# Pairing with an exposed strand: designing a binder for the ChsH2 C-terminal domain

The target is the C-terminal OB-fold domain of ChsH2, a protein from Streptomyces. Its binding site poses a mixed chemical problem. A β-strand offers backbone groups that want hydrogen-bonding partners, while its side chains, with a neighboring tyrosine, make a largely greasy surface. Histidines and lysines sit around it, so a binder must satisfy polar groups and bury apolar ones at once.

Target sequence: MGPRGTVTTYCIVNIKAKNLDIEVPYVYAHIALDGADLALHGRIGGIPYDQVRMGLRVEPVWTDGGRHPDHYRPTGEPDADYETYKELL

Starting binder sequence: EDLERILRIIEKLMEAMREAAARISKAEEAEDDDEVDLVFEAPLFDDDDDEDGTVTMRVRRSEDDGVRYLEADAEYDGMQFTVVSPAPG

Co-folded model of the target and the binder:
Amino acid sequence: MGPRGTVTTYCIVNIKAKNLDIEVPYVYAHIALDGADLALHGRIGGIPYDQVRMGLRVEPVWTDGGRHPDHYRPTGEPDADYETYKELL
Amino acid sequence: EDLERILRIIEKLMEAMREAAARISKAEEAEDDDEVDLVFEAPLFDDDDDEDGTVTMRVRRSEDDGVRYLEADAEYDGMQFTVVSPAPG
């Protein structure tokens, strides 16, 4: 289980990708990682697209020995307080 | 459409959203509840191709439960995206 993070900026994508067997729309998000001065982007899965929101707490999901997560999914934690991420775009 | 191309477009939209947020924050004028229209050309690749598609991005301030945020509708090359971000204060 990798580091957890917080969704900040996110993008709802309504374009079918050739190499991604998921339904549209889907969400890619900017994720501020806990305890790091870094943010990553990744796909948000495991939750309906219309329930993705700023402050959503997420964790990486790995498949098939990849060197980066397949996607990020909700942790079930309460949403982060807006004041903690409002400056993180 | 290739996933890599979609991801590059998303990256450019998030960069543009950060720039739009800075512009909106700087412009504390009589148009505070108005939409901001951005039109710019976005090269999606680092080659010498000068003929790129045009990005149109309509960014607006929004508020939910006392939390202010930015929402944008964006279009590039017939592809449509929705971007949501914090509104730094």
């Amino acid at each position: 289980m990798g580091p957890r993070g917080t969704v900040t900026t996110y993008c709802i994508v309504n374009i079918k990708a050739k190499n991604l067997d998921i339904e549209v729309p889907y969400v890619y998000a900017h994720i501020a990682l806990d305890g790091a001065d870094l943010a990553l982007h990744g796909r948000i899965g495991g939750i309906p697209y219309d329930q993705v929101r700023m402050g959503l707490r997420v964790e990486p999901v790995w498949t098939d020995g990849g060197r980066h997560p397949d996607h990020y999914r909700p942790t079930g934690e309460p949403d982060a307080d807006y004041e903690t991420y409002k400056e993180l775009l | 459409e290739d996933l890599e191309r979609i991801l590059r477009i998303i990256e450019k939209l998030m960069e543009a959203m950060r720039e739009a947020a800075a512009r909106i924050s700087k412009a504390e004028e009589a148009e505070d509840d108005d939409e901001v229209d951005l039109v710019f050309e976005a090269p999606l690749f680092d080659d010498d191709d000068d003929e790129d598609g045009t990005v149109t991005m309509r960014v607006r301030r929004s508020e939910d439960d006392g939390v202010r945020y930015l929402e944008a509708d964006a279009e590039y090359d017939g592809m449509q995206f929705t971007v949501v971000s914090p509104a730094p204060g």

The binder is an 89-residue miniprotein. Its first helix lies over the target's Cys11, Val13 and Tyr28, and its fourth strand pairs with the target strand around Tyr10 and Ile12. The binder's C-terminal end reaches the target's Met54, Tyr82 and Leu89.

Nothing here was measured in a laboratory: the structures and the binding outcomes are all computed predictions.

Each trial edits the template, meaning the best design so far. The starting binder is the first template.

## Trial 1: A30G, D48E, A87I

Problem: I need a binder at least as good as the template. Does the variant with A30G, D48E and A87I clear that bar? Ala30 and Asp48 sit in loops without steady target contact. Ala87, in the C-terminal loop, makes a backbone hydrogen bond to the target's Tyr82.

Solution: Yes, it matches the template in predicted binding, but doesn't beat it, so the template stays. Ile87 keeps the hydrogen bond to Tyr82, and the other two positions still touch nothing. A likely reason for the small effect is that the bond uses backbone, which a side-chain swap can leave alone.

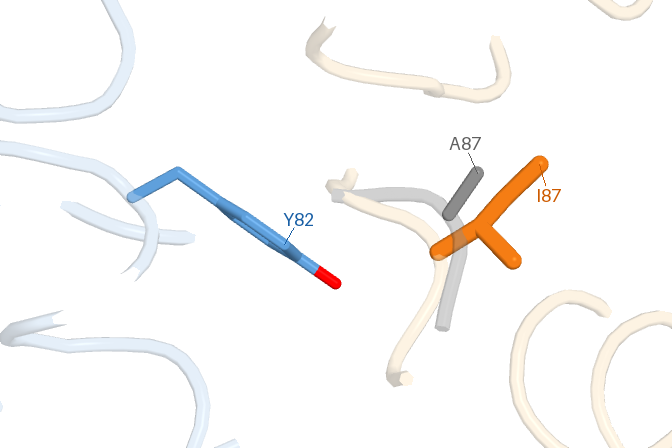
A87I beside the target's Tyr82, with the old side chain in gray, the new one in orange and the target in blue. Here and below, any dashes link polar atoms that lie close in one sampled model; the text counts only contacts that most of the models share.

## Trial 2: L13F, F81V, P86A

Problem: What's the predicted binding verdict on L13F, F81V and P86A together? Leu13, on the helix, has no steady target contact. Phe81, on strand 4, packs against the target's Cys11, Val13 and Ile15. Pro86, at that strand's end, covers Thr8, Met54, Tyr85 and Lys86.

Solution: Unfavorable: much weaker predicted binding, and the template stays. Val81 reaches only Val13, while Ala86 keeps Met54 and picks up Leu89. Two smaller side chains probably bury less apolar surface, though the trial can't separate the three edits.

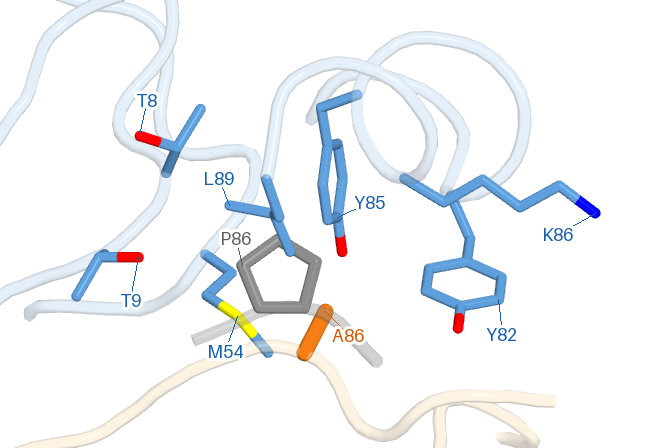
P86A near the target's Thr8, Thr9, Met54, Tyr82, Tyr85, Lys86 and Leu89.

## Trial 3: L3G, F81A

Problem: Would L3G plus F81A strengthen how the binder grips the target? Leu3, early in the helix, packs on the target's Ala17 and Leu20. Phe81 again starts out against Cys11, Val13 and Ile15.

Solution: No, the predicted grip weakens, and the template stays. Gly3 loses its target contacts, and Ala81 only grazes the strand. Both edits remove apolar bulk, which plausibly explains the loss, but their shares are unknown.

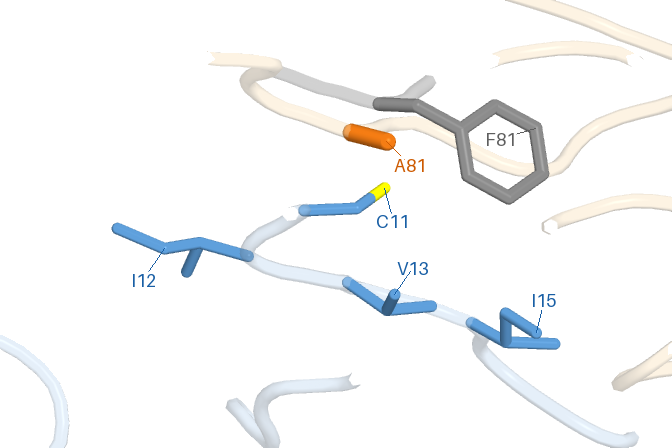
F81A facing the target's Cys11, Ile12, Val13 and Ile15.

## Trial 4: P86S, G89Y

Problem: Should I expect P86S and G89Y to leave predicted binding intact, or change it? Pro86 packs on the target's Thr8, Met54, Tyr85 and Lys86. Gly89, the last residue, has no steady contact.

Solution: Change it, for the worse; the template stays. Ser86 still meets Met54 and Tyr85 and adds Tyr82, but loses Thr8 and Lys86. Tyr89 finds no steady partner. Serine's smaller, more polar side chain may suit this greasy corner less well than proline.

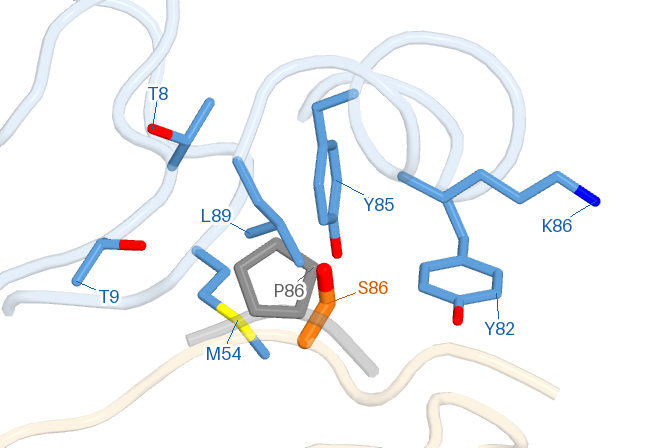
P86S near the target's Thr8, Thr9, Met54, Tyr82, Tyr85, Lys86 and Leu89.

## Trial 5: F81I, G89R

Problem: I need a binder at least as good as the template. Does F81I with G89R get there? Phe81 lies on the target's Cys11, Val13 and Ile15; Gly89 is free of steady contact.

Solution: No, it falls short in predicted binding, and the template stays. Ile81 keeps Cys11 and Val13 but not Ile15, and Arg89 makes only glancing contact with Tyr82. Isoleucine is apolar but smaller than phenylalanine, so it may cover the strand less fully.

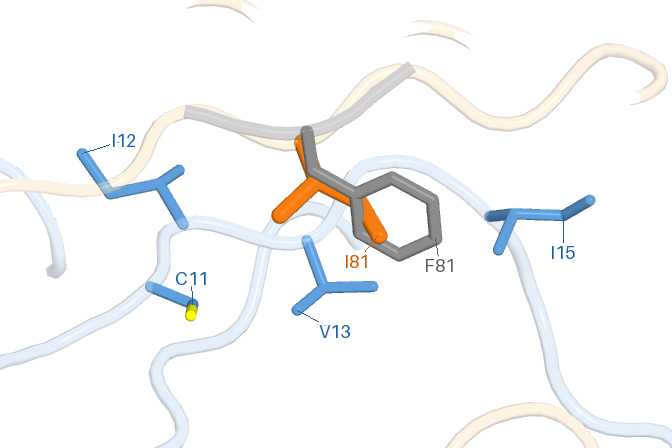
F81I facing the target's Cys11, Ile12, Val13 and Ile15.

## Trial 6: I6Y, R18K, M79W

Problem: What's the predicted binding verdict on I6Y, R18K and M79W? Ile6, on the helix, packs on the target's Ile15 and Ala17. Arg18, at the helix's far end, meets Leu89. Met79, starting strand 4, touches Ile15.

Solution: Indifferent: no real change is predicted, and the template stays. Tyr6 shifts to Lys18, Lys18 of the binder keeps Leu89, and Trp79 spreads over Val13, Lys16, Ala17, Leu20 and Ile22. Tryptophan's size probably explains its wider reach, yet the added contact brings no predicted gain overall.

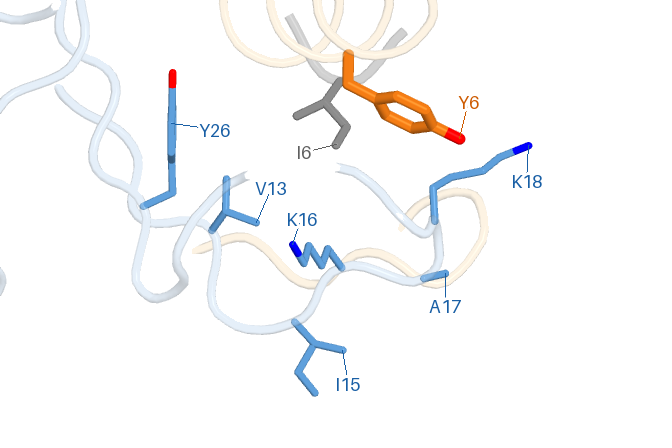
I6Y near the target's Val13, Ile15, Lys16, Ala17, Lys18 and Tyr26.

## Trial 7: E1S, M57F, R61I

Problem: Would E1S, M57F and R61I together strengthen the predicted grip? Glu1 packs on the target's Ile15 and shares a backbone-to-backbone hydrogen bond with Lys18. Met57 and Arg61, on strand 2, have no steady target contact.

Solution: Yes, predicted binding is plainly stronger, and all three edits carry forward in a new template. None of the new residues touches the target steadily, and Ser1 even gives up Glu1's contacts. The direct contacts therefore don't explain the gain, and no single edit can claim it.

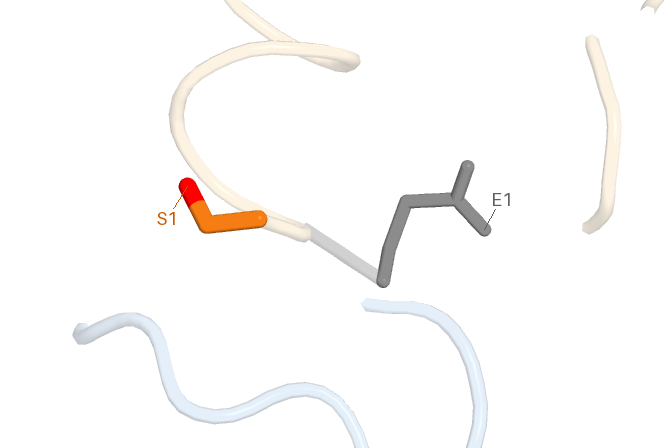
E1S with the old binder laid onto the new pose, where no target residue is close enough to be drawn.

## Trial 8: S85T, A87I

Problem: Should I expect S85T and A87I to leave predicted binding intact, or change it? Ser85, near the end of strand 4, packs on and hydrogen-bonds to the target's Thr9. Ala87 holds Tyr82 through its backbone.

Solution: Change it, for the better; both edits join the template. Thr85 keeps its packing and hydrogen bond with Thr9. Ile87 now only brushes Tyr82, while Gly89's backbone takes up a hydrogen bond there. Threonine keeps serine's hydroxyl and adds a methyl group, which may help, but the pair was not split.

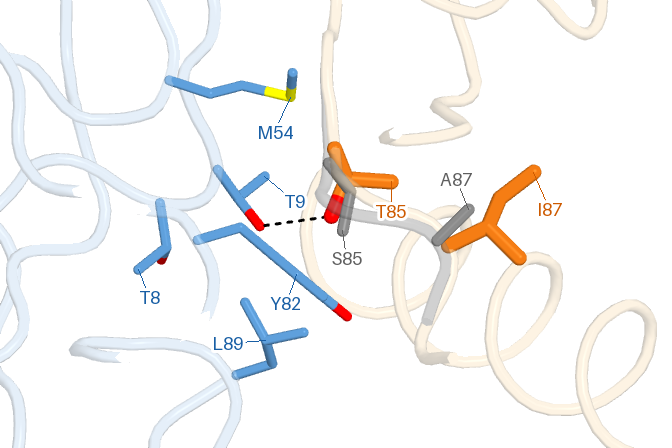
S85T and A87I near the target's Thr8, Thr9, Met54, Tyr82 and Leu89.

## Trial 9: E71R, Q80P

Problem: I need a binder at least as good as the new template. Do E71R and Q80P together clear that bar? Glu71, on strand 3, has no steady contact. Gln80, on strand 4, packs on the target's Asn14 and Ile15 and hydrogen-bonds to both, backbone to backbone.

Solution: No, predicted binding falls short, and the template stays. Pro80 keeps only its packing on Ile15, and Arg71 touches nothing steadily. Proline lacks the backbone N–H of other residues, a plausible reason for the lost strand pairing.

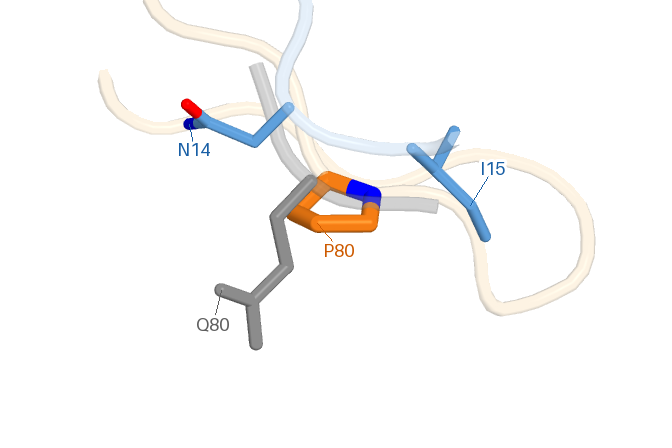
Q80P beside the target's Asn14 and Ile15.

## Trial 10: I10W, E11D, G89A

Problem: What's the predicted binding verdict on I10W, E11D and G89A? Ile10, mid-helix, packs on the target's Cys11, Val13 and Tyr28. Glu11 hydrogen-bonds to Tyr28 and packs on it and His41. Gly89 holds Tyr82 by its backbone.

Solution: Unfavorable: much weaker predicted binding, and the template stays. Trp10 loses Val13 but gains Ala29, His30 and His41. Asp11 has no steady contact, and Ala89 barely meets Tyr82. Aspartate's shorter side chain may not reach as glutamate's does, but the edits came together.

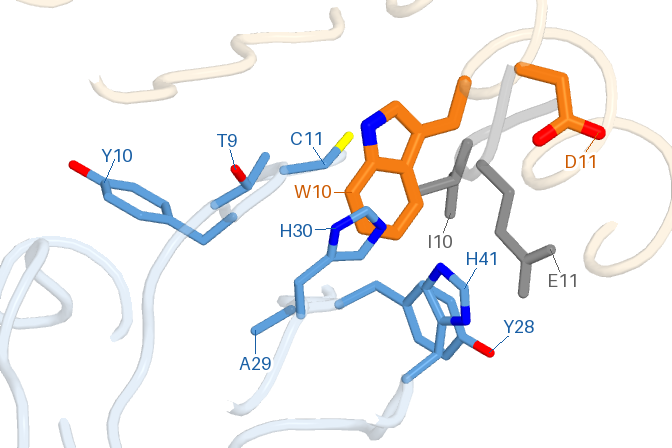
I10W and E11D near the target's Thr9, Tyr10, Cys11, Tyr28, Ala29, His30 and His41.

## Trial 11: D2E, Q80P

Problem: Would D2E with Q80P strengthen the predicted grip? Asp2, at the helix start, packs on the target's Leu20. Gln80 pairs with Asn14 and Ile15.

Solution: No, it weakens the predicted grip severely, and the template stays. Glu2 merely skims Ala17 and Lys18, while Pro80 packs on Asn14 without the backbone hydrogen bonds. The missing N–H again offers a likely partial reason.

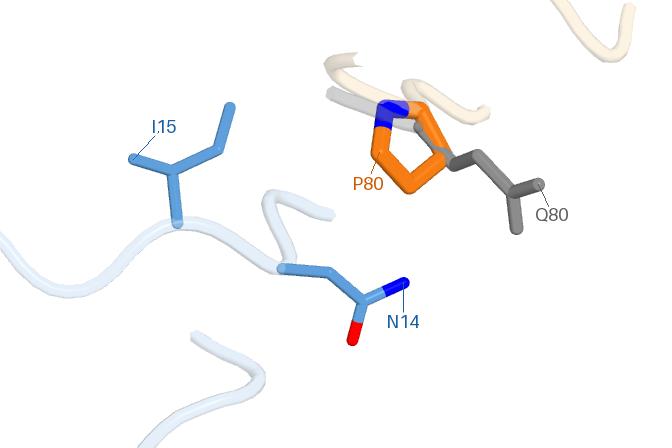
Q80P beside the target's Asn14 and Ile15, here in the variant that also carries D2E.

## Trial 12: E11D, M14A, F81Y

Problem: Should I expect E11D, M14A and F81Y to leave predicted binding intact, or change it? Glu11 engages Tyr28 and His41. Met14, further along the helix, packs on the target's Thr9, Cys11, Ala29, His30 and His41. Phe81 covers Cys11 and Val13.

Solution: Change it, much for the worse; the template stays. Asp11 and Ala14 make only faint contact, while Tyr81 keeps both of Phe81's partners. Lost side-chain length at 11 and 14 is the likelier explanation, though not an isolated one.

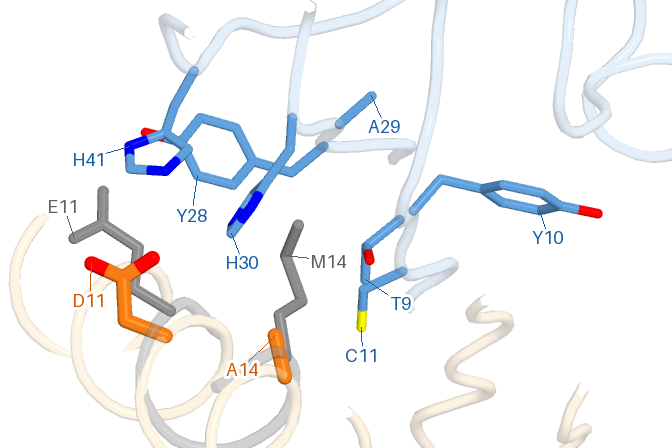
M14A and E11D near the target's Thr9, Tyr10, Cys11, Tyr28, Ala29, His30 and His41.

## Trial 13: I10V, F81A, V83L

Problem: I need a binder that at least equals the template. Do I10V, F81A and V83L manage it? Ile10 packs on Cys11, Val13 and Tyr28, Phe81 on Cys11 and Val13, and Val83, on strand 4, on Cys11.

Solution: No, it falls short in predicted binding, and the template stays. Val10 loses Val13, Ala81 loses Cys11, and Leu83 keeps its contact. Trimming two apolar side chains probably leaves the greasy strand less well covered.

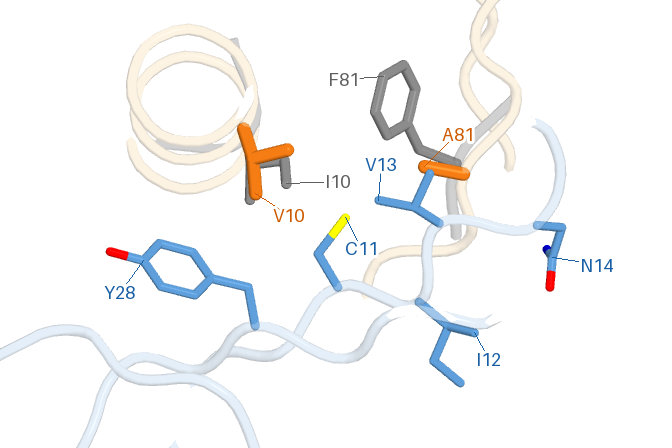
I10V and F81A near the target's Cys11, Ile12, Val13, Asn14 and Tyr28.

## Trial 14: E11D, R18W, V84E

Problem: What's the predicted binding verdict on E11D, R18W and V84E? Glu11 engages Tyr28 and His41, and Arg18 packs on Thr9 and His30. Val84, on strand 4, pairs with Tyr10 through its backbone and packs on Tyr10 and Met54.

Solution: Unfavorable: far weaker predicted binding, and the template stays. Asp11 keeps hydrogen bonds here, to Tyr28 and His41. Trp18 moves to Leu89, and Glu84 pairs with Ile12 instead of Tyr10. A charged side chain is probably a poor replacement for valine on this apolar patch.

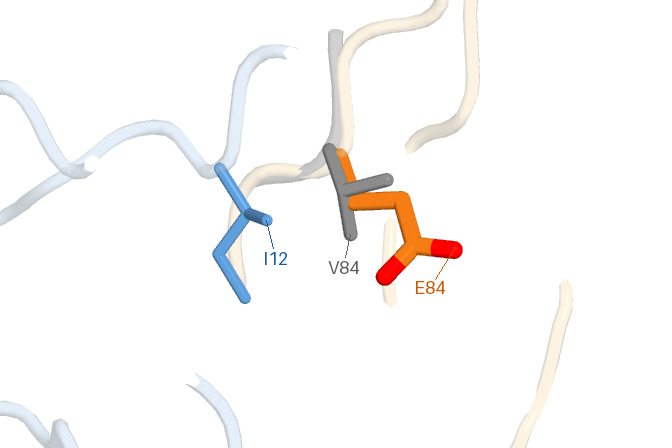
V84E beside the target's Ile12, with the old binder laid onto the new pose.

## Trial 15: I10F, Y69L, T82L

Problem: Would I10F, Y69L and T82L strengthen the predicted grip? Ile10 sits on Cys11, Val13 and Tyr28. Tyr69, on strand 3, packs on Met54. Thr82, on strand 4, hydrogen-bonds to Asn14 and pairs with Ile12 by backbone.

Solution: No, predicted binding is far weaker, and the template stays. The modelled complex is too uncertain to read new contacts from, so they can't explain the result. Leucine cannot replace threonine's hydroxyl, which may be part of it.

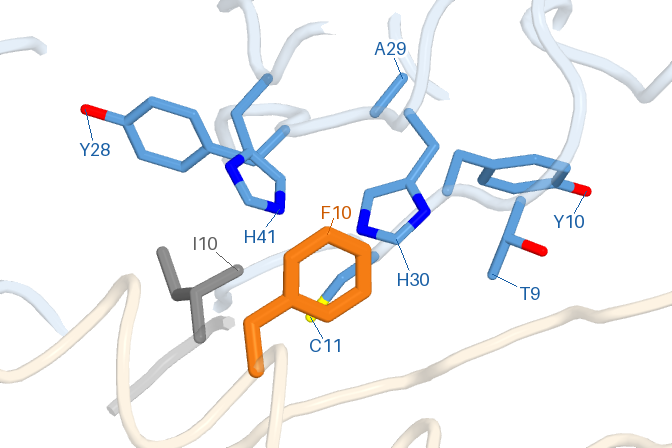
I10F near the target's Thr9, Tyr10, Cys11, Tyr28, Ala29, His30 and His41.

## Trial 16: L7M, M14L, T82F

Problem: Should I expect L7M, M14L and T82F to leave predicted binding intact, or change it? Leu7, on the helix, packs on Tyr26 and Tyr28. Met14 spans Thr9 to His41, and Thr82 bonds to Ile12 and Asn14.

Solution: Change it, for the worse; the template stays. Met7 keeps both tyrosines, and Leu14 stays well packed but loses His30. Phe82 retains the backbone pairing with Ile12 but not the bond to Asn14. Losing threonine's hydroxyl is a plausible contributor.

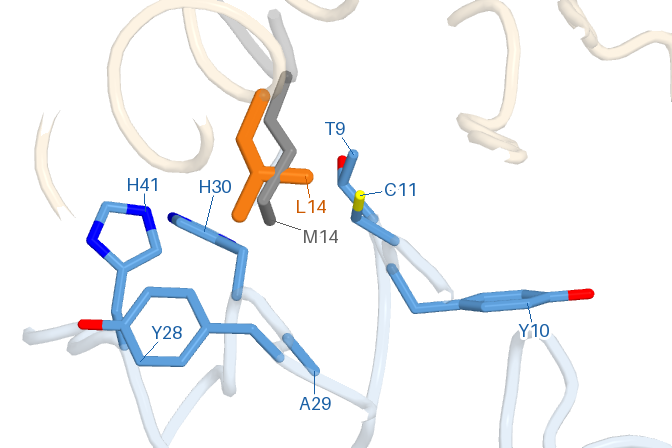
M14L near the target's Thr9, Tyr10, Cys11, Tyr28, Ala29, His30 and His41.

## Trial 17: D2T, R18K, F81W

Problem: I need a binder at least as good as the template. Do D2T, R18K and F81W together clear that bar? Asp2 packs on Leu20, Arg18 on Thr9 and His30, and Phe81 on Cys11 and Val13.

Solution: No, it falls short in predicted binding, and the template stays. Thr2 keeps Leu20, and Lys18 keeps Thr9 and hydrogen-bonds to His30. Trp81 loses Cys11, perhaps because its larger ring system fits less well there.

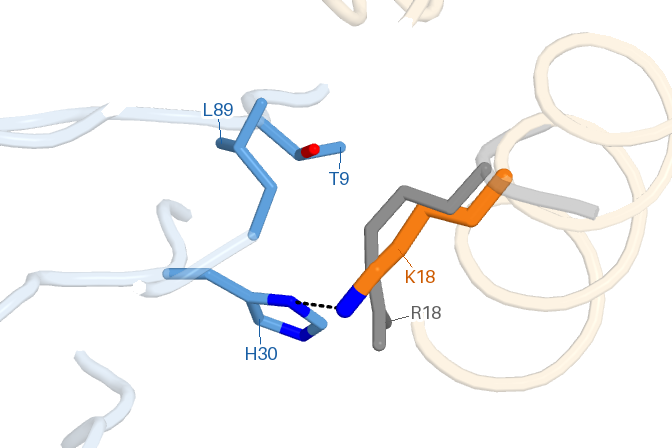
R18K near the target's Thr9, His30 and Leu89.

## The final design

The best design is the template set in trial 8, carrying E1S, M57F, R61I, S85T and A87I. Its predicted binding is far stronger than the starting binder's, and its modelled interface is confident.

Final binder sequence: SDLERILRIIEKLMEAMREAAARISKAEEAEDDDEVDLVFEAPLFDDDDDEDGTVTFRVRISEDDGVRYLEADAEYDGMQFTVVTPIPG

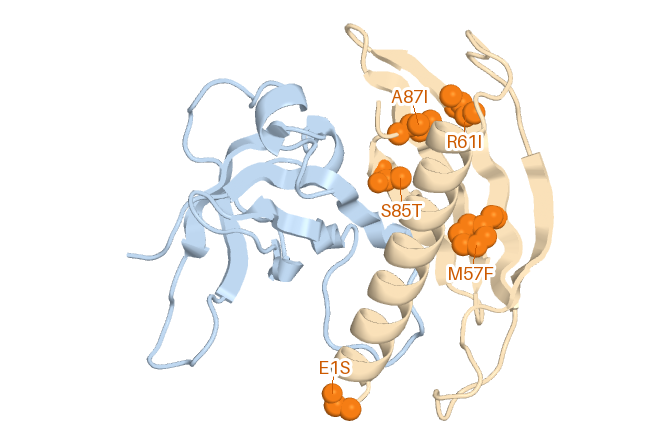
The whole final complex, with the target in pale blue, the binder in pale orange and the side chains that differ from the start as orange spheres.

## What this target wants from a binder

The predictions favor a strand that pairs cleanly with the target's Tyr10, Ile12, Asn14 and Ile15. Position 80 needs a residue that can pair through its backbone; both sets containing proline there lose. Thr82 looks worth keeping for its bond to Asn14, and Thr85 for its contact with Thr9.

Over the greasy strand, phenylalanine at 81 is the safest choice: every set replacing it, with smaller, larger or more polar side chains, does worse. Ile10 and Met14 also look best kept, as does apolar Val84. Pro86 suits the corner near Met54 better than the alanine or serine sets.

On the helix, Glu11 suits Tyr28 and His41, and every set with aspartate there loses heavily. Positions 6 and 79 seem more forgiving, since one set changing both holds level. Arg18 is less clear: lysine appears in both a level set and a losing one.

Most edits traveled in company, so these are leanings, not proofs. The gain from E1S, M57F and R61I is also a reminder that direct contacts don't explain everything.